# Swapping side chains on a minibinder for a tyrosine phosphatase

The target was low molecular weight phosphotyrosine protein phosphatase.

Target sequence: MAEQATKSVLFVCLGNICRSPIAEAVFRKLVTDQNISENWRVDSAATSGYEIGNPPDYRGQSCMKRHGIPMSHVARQITKEDFATFDYILCMDESNLRDLNRKSNQVKTCKAKIELLGSYDPQKQLIIEDPYYGNDSDFETVYQQCVRCCRAFLEKAH

Starting minibinder sequence: QTEEEKKQMIEDLKEKIREARQKLIDFIKANYGSKENPEQPKRIIIHIIKYIIWLIIELIKVINQ

In silico complex, binder last:
Amino acid sequence: MAEQATKSVLFVCLGNICRSPIAEAVFRKLVTDQNISENWRVDSAATSGYEIGNPPDYRGQSCMKRHGIPMSHVARQITKEDFATFDYILCMDESNLRDLNRKSNQVKTCKAKIELLGSYDPQKQLIIEDPYYGNDSDFETVYQQCVRCCRAFLEKAH
Amino acid sequence: QTEEEKKQMIEDLKEKIREARQKLIDFIKANYGSKENPEQPKRIIIHIIKYIIWLIIELIKVINQ
């Protein structure tokens, strides 16, 4: 039963401590609850390197605990291999998208479809704003956006 | 790898540094003299400065390529 990860998704934001770990944890719970986690490779990464090695922001951890969703991650920067091995790279805002498109042009092989996660939102809130400079309600907004978008993404990616 | 790609990377990094500096200035102006929650402004200022430092280091790396 080797190579049975049939689909793969990488969630990306600037620092990999606030937004993309929430999206990763939400998506992992969705596929786990549907008993299809063995069909998915799920991870998250940053466009920048300034948070490498750090856990998710404690405000995001508190938010996910309130919603009963486990979240554990160590911030890392996206690699050339990520572009070659993930089916989807889903990012949070237009700055992320510009950085990812530039990086993808510098690799020999880009398998990944690079999109805004918010493009899947049935409520059409395209941009998932960085909550770092806000409060706990901004983290809740990010969580709710991630839930809607990840559900829609999972349905459409099949 | 081309000199044009290097120039574009330099300009992208310079723009990000200008934007982060402006965000720092705007945040300090909005929170100057605040007494209600003094620890959160300090944390945010430190975070912006950390990002600016990382950008400057990346710029130096690109210039030295």

Every structure and every effect on binding described here was predicted by computation, not measured.

## Candidate 1: M to E at position 9, K to E at 42

The binder's M9, in its first helix, only grazed target R102 and Q106, while its K42, in the second helix, had no steady partner on the target. With both turned into glutamate, predicted affinity was higher.

The new E9 rested against target R102, and E42 stayed out of the interface. An acidic side chain plausibly suits a place beside arginine, although neither swap was tested alone. This candidate became the working design.

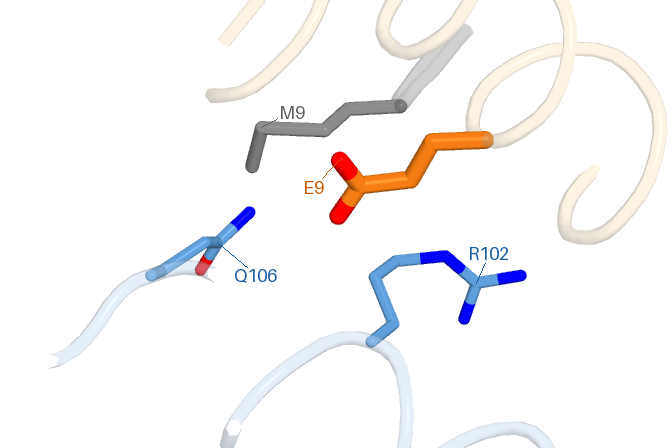
M to E at position 9 beside target R102 and Q106, with the old side chain in gray, the new one in orange and target residues in blue. Only one of the repeated predictions is pictured each time, with dashes for its possible hydrogen bonds; the text counts only contacts that most of the models share.

## Candidate 2: H to R at position 47

The binder's H47 hydrogen-bonded to target Y50 and E51 and lay against target Y50 and Y132. Arginine in its place was predicted to weaken binding.

R47 formed a salt bridge with target E51 and still touched Y132, but no longer engaged Y50. The new charge pair apparently did not repay what the compact histidine ring had offered that tyrosine. The swap was dropped.

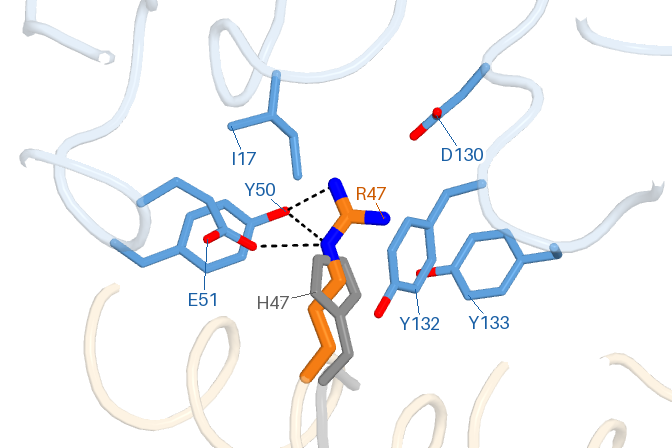
H to R at position 47, with target Y50, E51, Y132 and Y133.

## Candidate 3: I to K at position 44, H to R at 47, Y to E at 51, W to K at 54

These swaps put charges along the second helix. Binder I44 had leaned on target Y133, H47 on target Y50, E51 and Y132, Y51 on target L14 and Y50, and W54 on target S48, G49 and Y50. The result was a large predicted loss.

The candidate could not be placed reliably on the target and was discarded. Trading so much nonpolar surface for charges that prefer water probably undermined the fit against the target's loops.

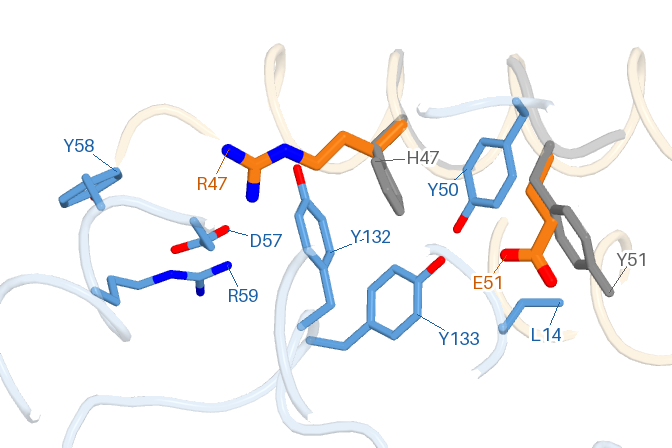
H to R at position 47 and Y to E at 51, laid onto the earlier design's pose near target L14, Y50, Y132 and Y133.

## Candidate 4: R to E at position 43, H to R at 47

Binder R43 hydrogen-bonded to target Y132 but sat near another positive charge, target R59. Its charge was reversed, and H47, the partner of target Y50, E51 and Y132, became arginine. The pair ranked worse than the working design.

R47 made salt bridges with target E51 and D57, but E43 scarcely reached target Y132, and binder I44 lost its contact with target Y133. Contact with the tyrosines seemed to be worth more than the improved charge pairing, and neither swap was kept.

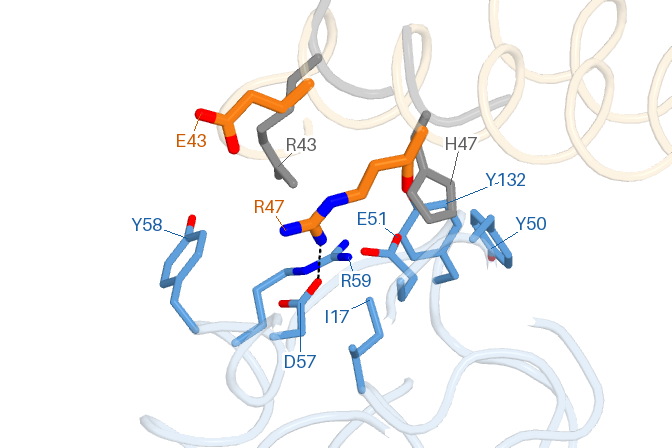
R to E at position 43 and H to R at 47, with target Y50, E51, D57, R59 and Y132.

## Candidate 5: Q to D at position 1, K to E at 16, R to Y at 43, I to V at 48

In the working design, Q1 brushed target Q106, and K16 formed a salt bridge with target D99 close to target R102. Binder R43 and I48 met target Y132 and Y133, respectively. Predicted affinity was far lower after the four swaps.

No dependable bound structure emerged, so the candidate was set aside. Glutamate at position 16 might have repelled target D99, but the other swaps could share the blame.

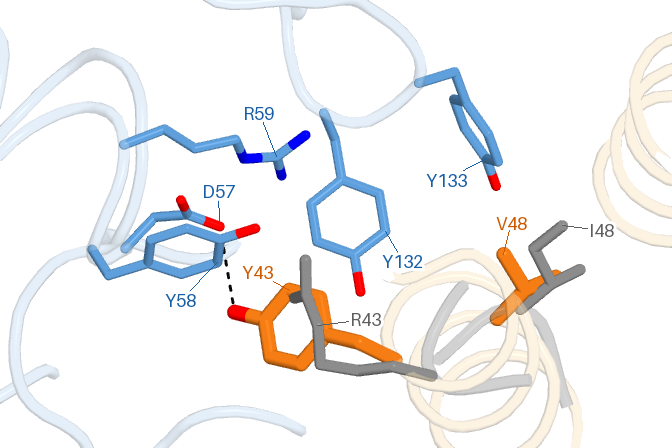
R to Y at position 43 and I to V at 48, with target R59, Y132 and Y133.

## Candidate 6: D to E at position 12, E to N at 39, R to K at 43, K to F at 50

Binder D12 lightly touched target R102, E39 had no steady contact, and R43 hydrogen-bonded to target Y132. Binder K50, paired with target E51 in the starting design, now only skimmed target Y50, E51 and N54. This combination ranked far worse and was not kept.

E12 lay against target R102 but also approached the like charge of target D99. K43 merely grazed target Y58, F50 hardly met target Y50, and binder H47 lost its hydrogen bond to that same Y50. Repulsion and missing hydrogen bonds may both have contributed.

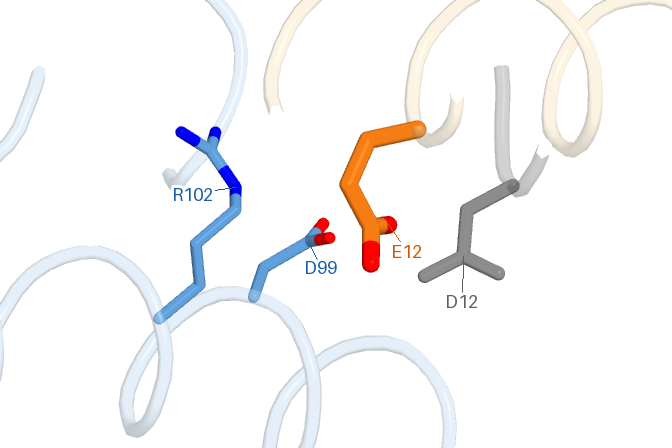
D to E at position 12, with target D99 and R102.

## Candidate 7: I to P at position 48

Binder I48, within the second helix, rested on target Y133. Replacing it with proline was predicted to strengthen binding.

P48 touched both target Y132 and Y133, and the surrounding contacts shifted. Binder F27 settled against target Y133, I44 gained a backbone hydrogen bond with target Y132, and H47 pressed against target E51. Binder K23 left target Y133, while R43 lost both its hydrogen bond to target Y132 and its unfavorable closeness to R59.

Proline lacks a backbone NH and often bends or destabilizes a helix. Here its compact ring, or a small bend, may have let the two tyrosines nestle closer. The swap joined the working design.

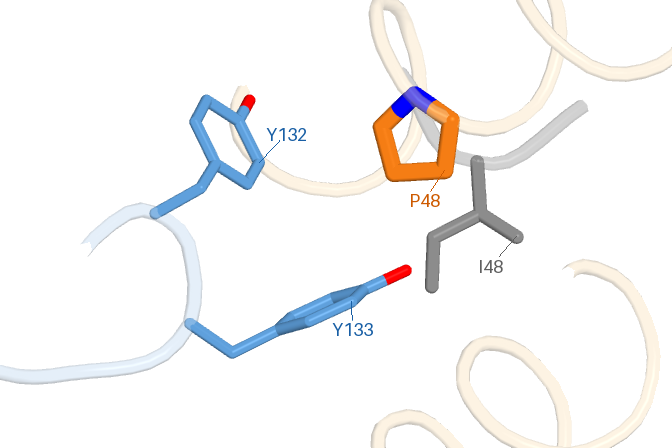
I to P at position 48, with target Y132 and Y133.

## Candidate 8: Q to H at position 40

Binder Q40, early in the second helix, made no lasting contact with the target. Histidine left predicted affinity essentially unchanged.

H40 found no partner either, which probably explains the indifference. The working design kept its glutamine.

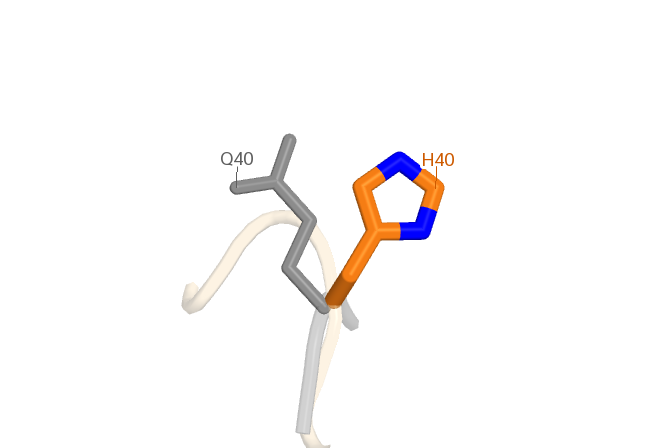
Q to H at position 40, with no target residue near enough to be drawn.

## Candidate 9: E to K at position 11, E to Q at 15, P to K at 41, H to R at 47

Binder E11, E15 and P41 had no steady target contacts. H47 at this stage hydrogen-bonded to target E51 and lay against target E51 and Y132. Together, the swaps produced a predicted gain.

R47 formed a salt bridge with target E51, and the other new residues stayed clear of the interface. Binder K23 returned to target Y133, and R43 gained a backbone hydrogen bond with target Y132 while moving back near R59. Binder I44 let go of both tyrosines.

Arginine at position 47 had ranked worse on its own in candidate 2. It may have cost less now because histidine no longer had a steady hold on target Y50. Alternatively, removing P41 or changing the surface charge may have supplied the gain. All four swaps were carried forward in the working design.

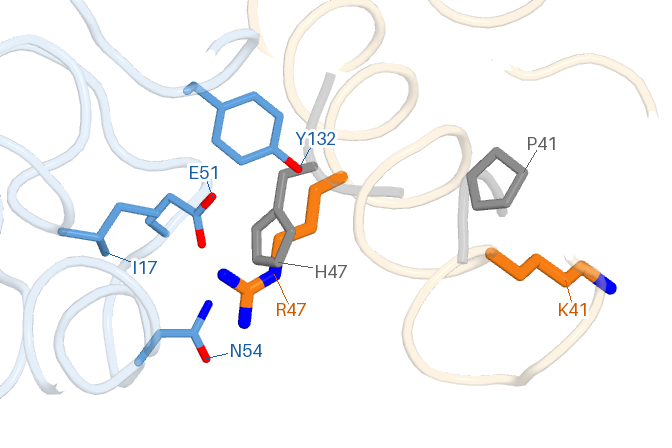
H to R at position 47 and P to K at 41, with target I17, E51, N54 and Y132.

## Candidate 10: K to N at position 16

From the first helix, binder K16 formed a salt bridge with target D99. With asparagine there, predicted affinity was lower.

N16 made no steady contact. Being shorter and neutral, it presumably could neither reach the aspartate nor match its charge, and lysine stayed.

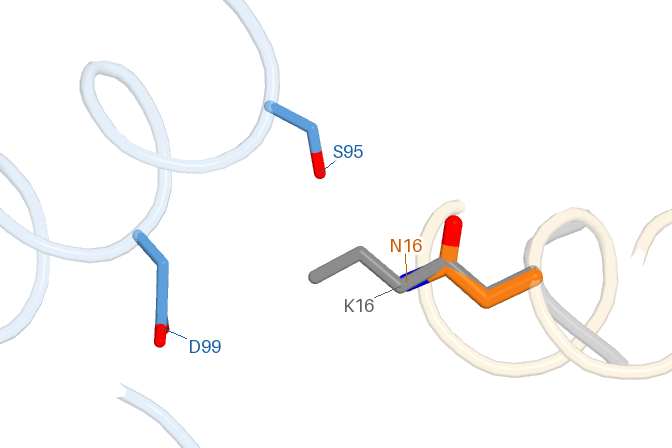
K to N at position 16, with target S95 and D99.

## Candidate 11: Y to E at position 51

The ring of binder Y51 lay against target L14 and Y50. Glutamate in its place was predicted to weaken binding sharply.

The new side chain still touched target Y50 but lost L14. Binder K23 also came off target Y133, and P48 off target Y132, although R47 picked up contact with Y132. A small, charged carboxylate was probably a poor substitute for a broad ring beside leucine. The tyrosine was retained.

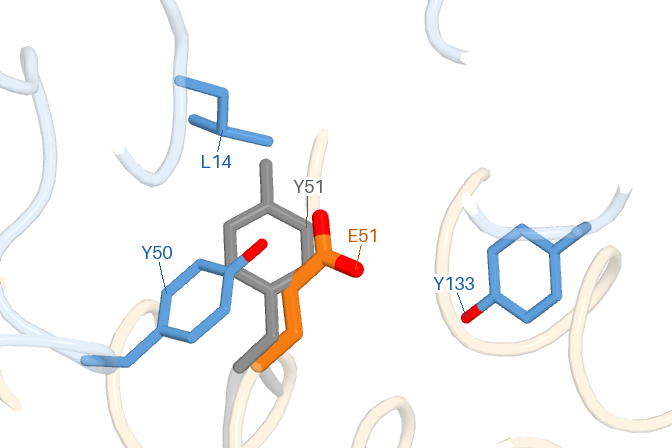
Y to E at position 51, with target L14, Y50 and Y133.

## Candidate 12: D to L at position 12, F to Y at 27, P to L at 48, Y to I at 51

By now binder D12 formed a salt bridge with target R102. F27 touched target Y133, P48 met target Y132 and Y133, and Y51 covered target L14 and Y50. Swapping all four brought a large predicted loss.

The complex was too uncertain to read contacts from, and the candidate was dropped. The new residues were largely hydrophobic, which suggests that greasiness alone could not replace the earlier shapes and charge pair.

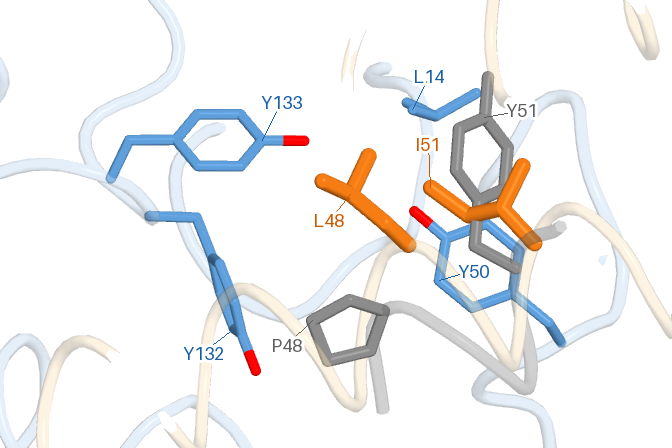
Y to I at position 51 and P to L at 48, with target L14, Y50, Y132 and Y133.

## Candidate 13: E to Q at position 9, D to N at 12, F to L at 27, R to D at 43

Binder E9 and D12 both engaged target R102, F27 leaned on target Y133, and R43 lay along target Y132 near R59. The candidate ranked far worse than the working design.

It had no trustworthy placement and went no further. Neutralizing the acids beside target R102 and shortening the side chains beside the tyrosines were both plausible costs, which any attraction between D43 and target R59 apparently failed to offset.

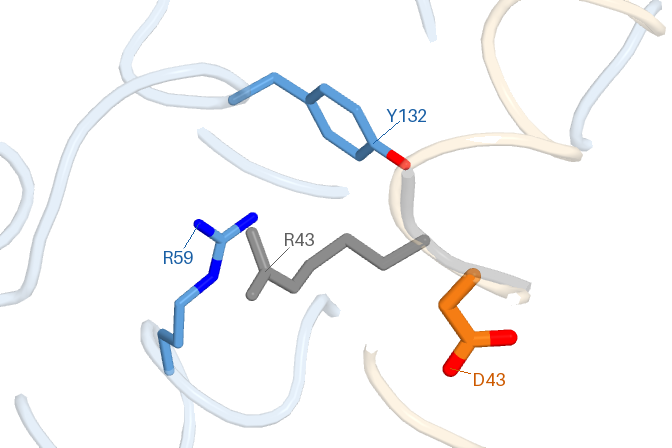
R to D at position 43, laid onto the earlier design's pose beside target R59 and Y132.

## Candidate 14: E to Q at position 42, P to V at 48

Binder E42 only brushed target Y132, whereas P48 sat against both Y132 and Y133. Predicted affinity came out much lower with glutamine and valine.

V48 kept only target Y133, and binder R43 no longer lay against target Y132. Binder I44 regained both tyrosines and R47 added a salt bridge with target D57, but these did not compensate. Losing proline was the likelier cause given its closer contact, though it was not isolated. Both swaps were dropped.

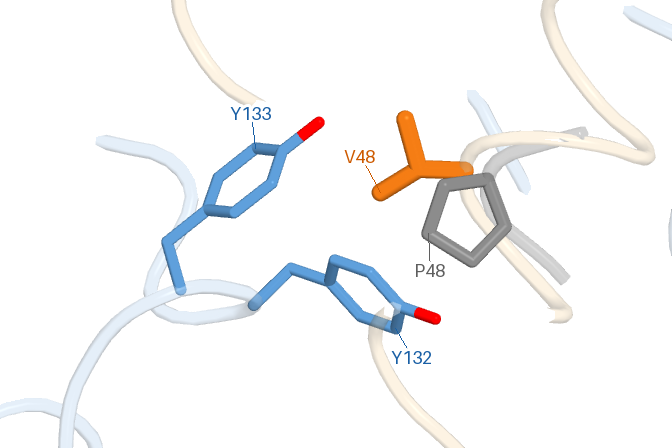
P to V at position 48, with target Y132 and Y133.

## Candidate 15: Y to V at position 51

This swap put a small hydrophobic side chain where binder Y51 had met target L14 and Y50. A large predicted loss followed.

No reliable binding arrangement was found, and Y51 stayed. With glutamate also ranking far worse here, the likely common problem was the loss of the ring's reach and flat surface.

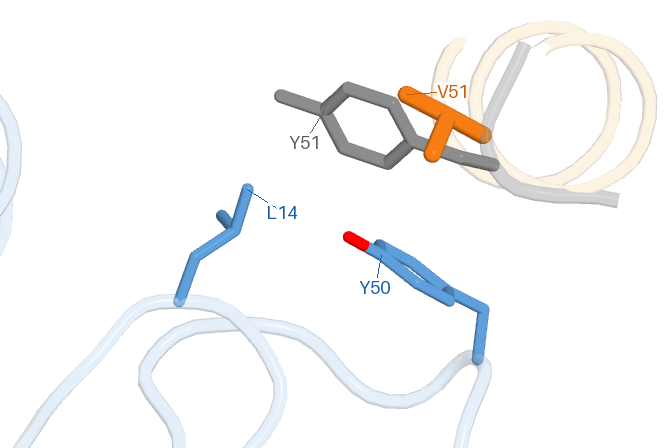
Y to V at position 51, with target L14 and Y50.

## Candidate 16: K to M at position 16, Y to E at 51

Methionine replaced the binder lysine paired with target D99, and glutamate replaced the ring resting on target L14 and Y50. These swaps were predicted to weaken binding greatly.

The binder's position could not be resolved, and the working design stood. Glutamate at position 51 had already been very costly alone, so the result said little about methionine.

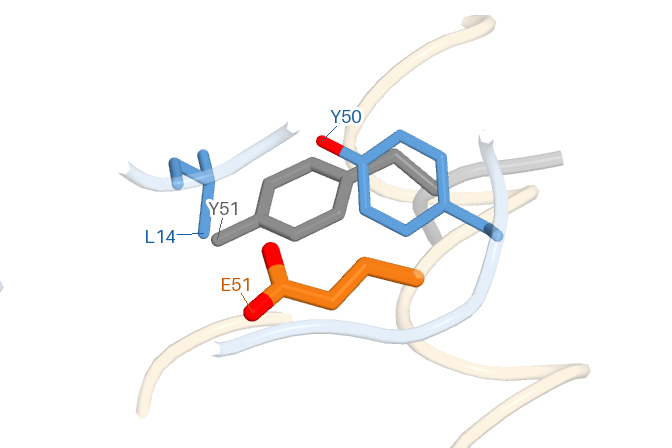
Y to E at position 51, with target L14 and Y50.

## Candidate 17: K to Y at position 23, R to K at 47, Y to E at 51, W to K at 54

Binder K23 touched target Y133, and R47 paired with target E51. Binder Y51 and W54 together covered target L14 and the loop from S48 to Y50. This set ranked far worse and was discarded.

Without a convincing modelled complex, the effect of Y23 could not be judged. Removing both aromatic rings from around target Y50 was a likely source of trouble.

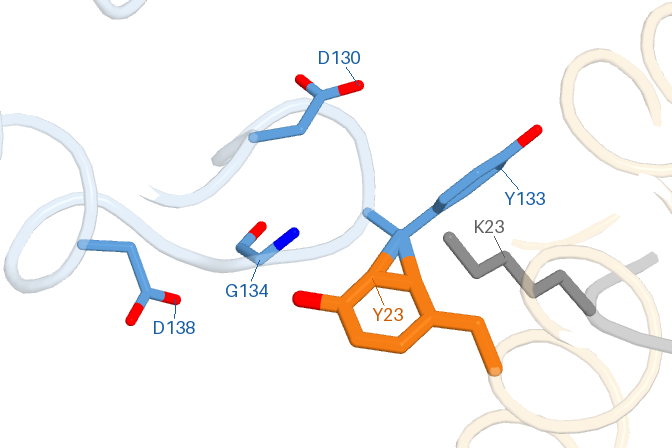
K to Y at position 23, with target D130, Y133, G134 and D138.

## Candidate 18: Q to A at position 1, E to G at 9, K to Y at 50, Y to F at 51

Binder Q1 and K50 made only glancing contact with target Q106 and Y50, respectively. E9 rested on target R102, and Y51 on target L14 and Y50. The candidate's predicted affinity was far lower.

There were no dependable contacts to explain why. Phenylalanine preserved the ring at position 51, so the missing hydroxyl may have mattered, but so might a helix-loosening glycine at 9 or extra bulk at 50. None of the swaps was kept.

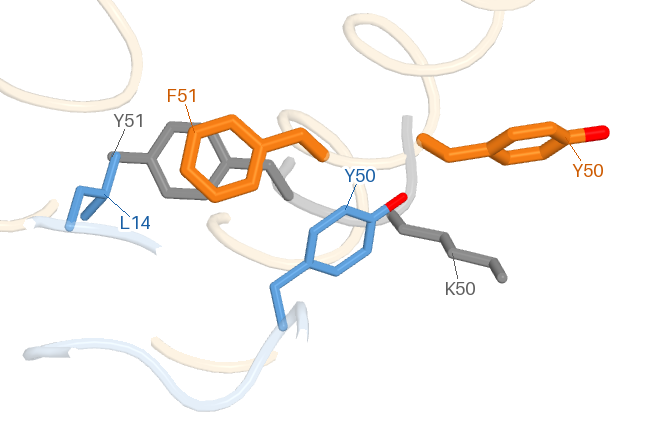
Y to F at position 51 and K to Y at 50, with target L14 and Y50.

## Candidate 19: E to D at position 9, R to H at 47, P to L at 48, K to E at 61

Binder E9 touched target R102, R47 paired with target E51, P48 met target Y132 and Y133, and K61 had no steady partner. Changing them together gave a large predicted loss.

H47 hydrogen-bonded to target Y50 and E51 and lay against target Y50, Y132 and Y133. Binder K50 paired with target E51, and I44 reached target Y133. However, D9 hardly reached target R102, L48 touched only target Y133, and binder F27 and R43 lost their holds on the tyrosines. As in candidate 14, the fit around proline may have mattered more than the contacts gained. The working design was unchanged.

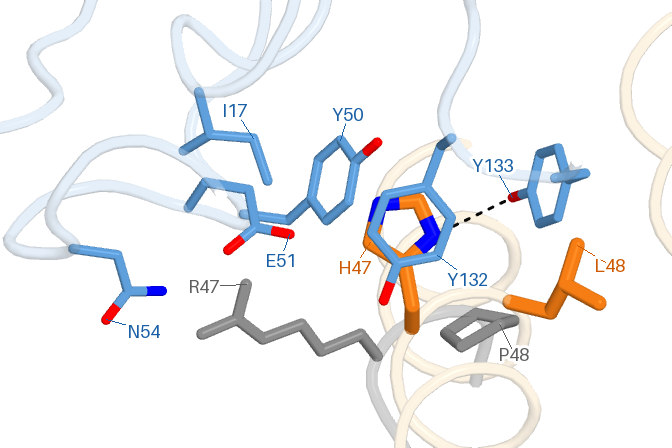
R to H at position 47 and P to L at 48, with target Y50, E51, Y132 and Y133.

## The final design

Candidate 9 was the best overall, combining its own swaps with those of candidates 1 and 7. It ranked far better than the starting design, and its interface was predicted with confidence.

Final sequence: QTEEEKKQEIKDLKQKIREARQKLIDFIKANYGSKENPEQKERIIIRPIKYIIWLIIELIKVINQ

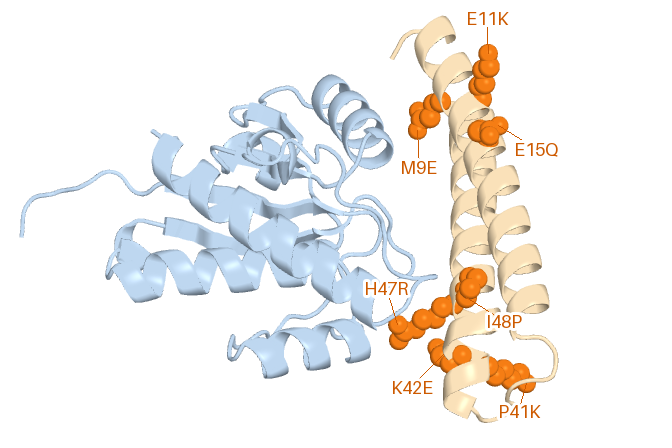
The whole final complex, with the target in pale blue, the binder in pale orange and side chains that differ from the start as orange spheres.

## What this target wants from a binder

The predictions favored close packing around the target's loop tyrosines. The clearest preference was for tyrosine at binder position 51, against target L14 and Y50. Binder W54 covered target S48 to Y50 next door, although it was never swapped alone. At target Y132 and Y133, the predictions favored proline at binder position 48, with F27 and the long side chains of K23 and R43 completing the contact.

Around this core, the predictions favored complementary charge: lysine at binder position 16 for target D99 and, on less direct evidence, acids at 9 and 12 for target R102. Position 47 suited a polar partner for target E51, with histidine ranking better early and arginine entering later among other swaps.

The changes to avoid, by these predictions, were shrinking or charging position 51, removing the charge at 16 and, judging from combined swaps, putting valine or leucine at 48. Extra salt bridges did not reliably raise predicted affinity when the fit against the target's tyrosines was disturbed.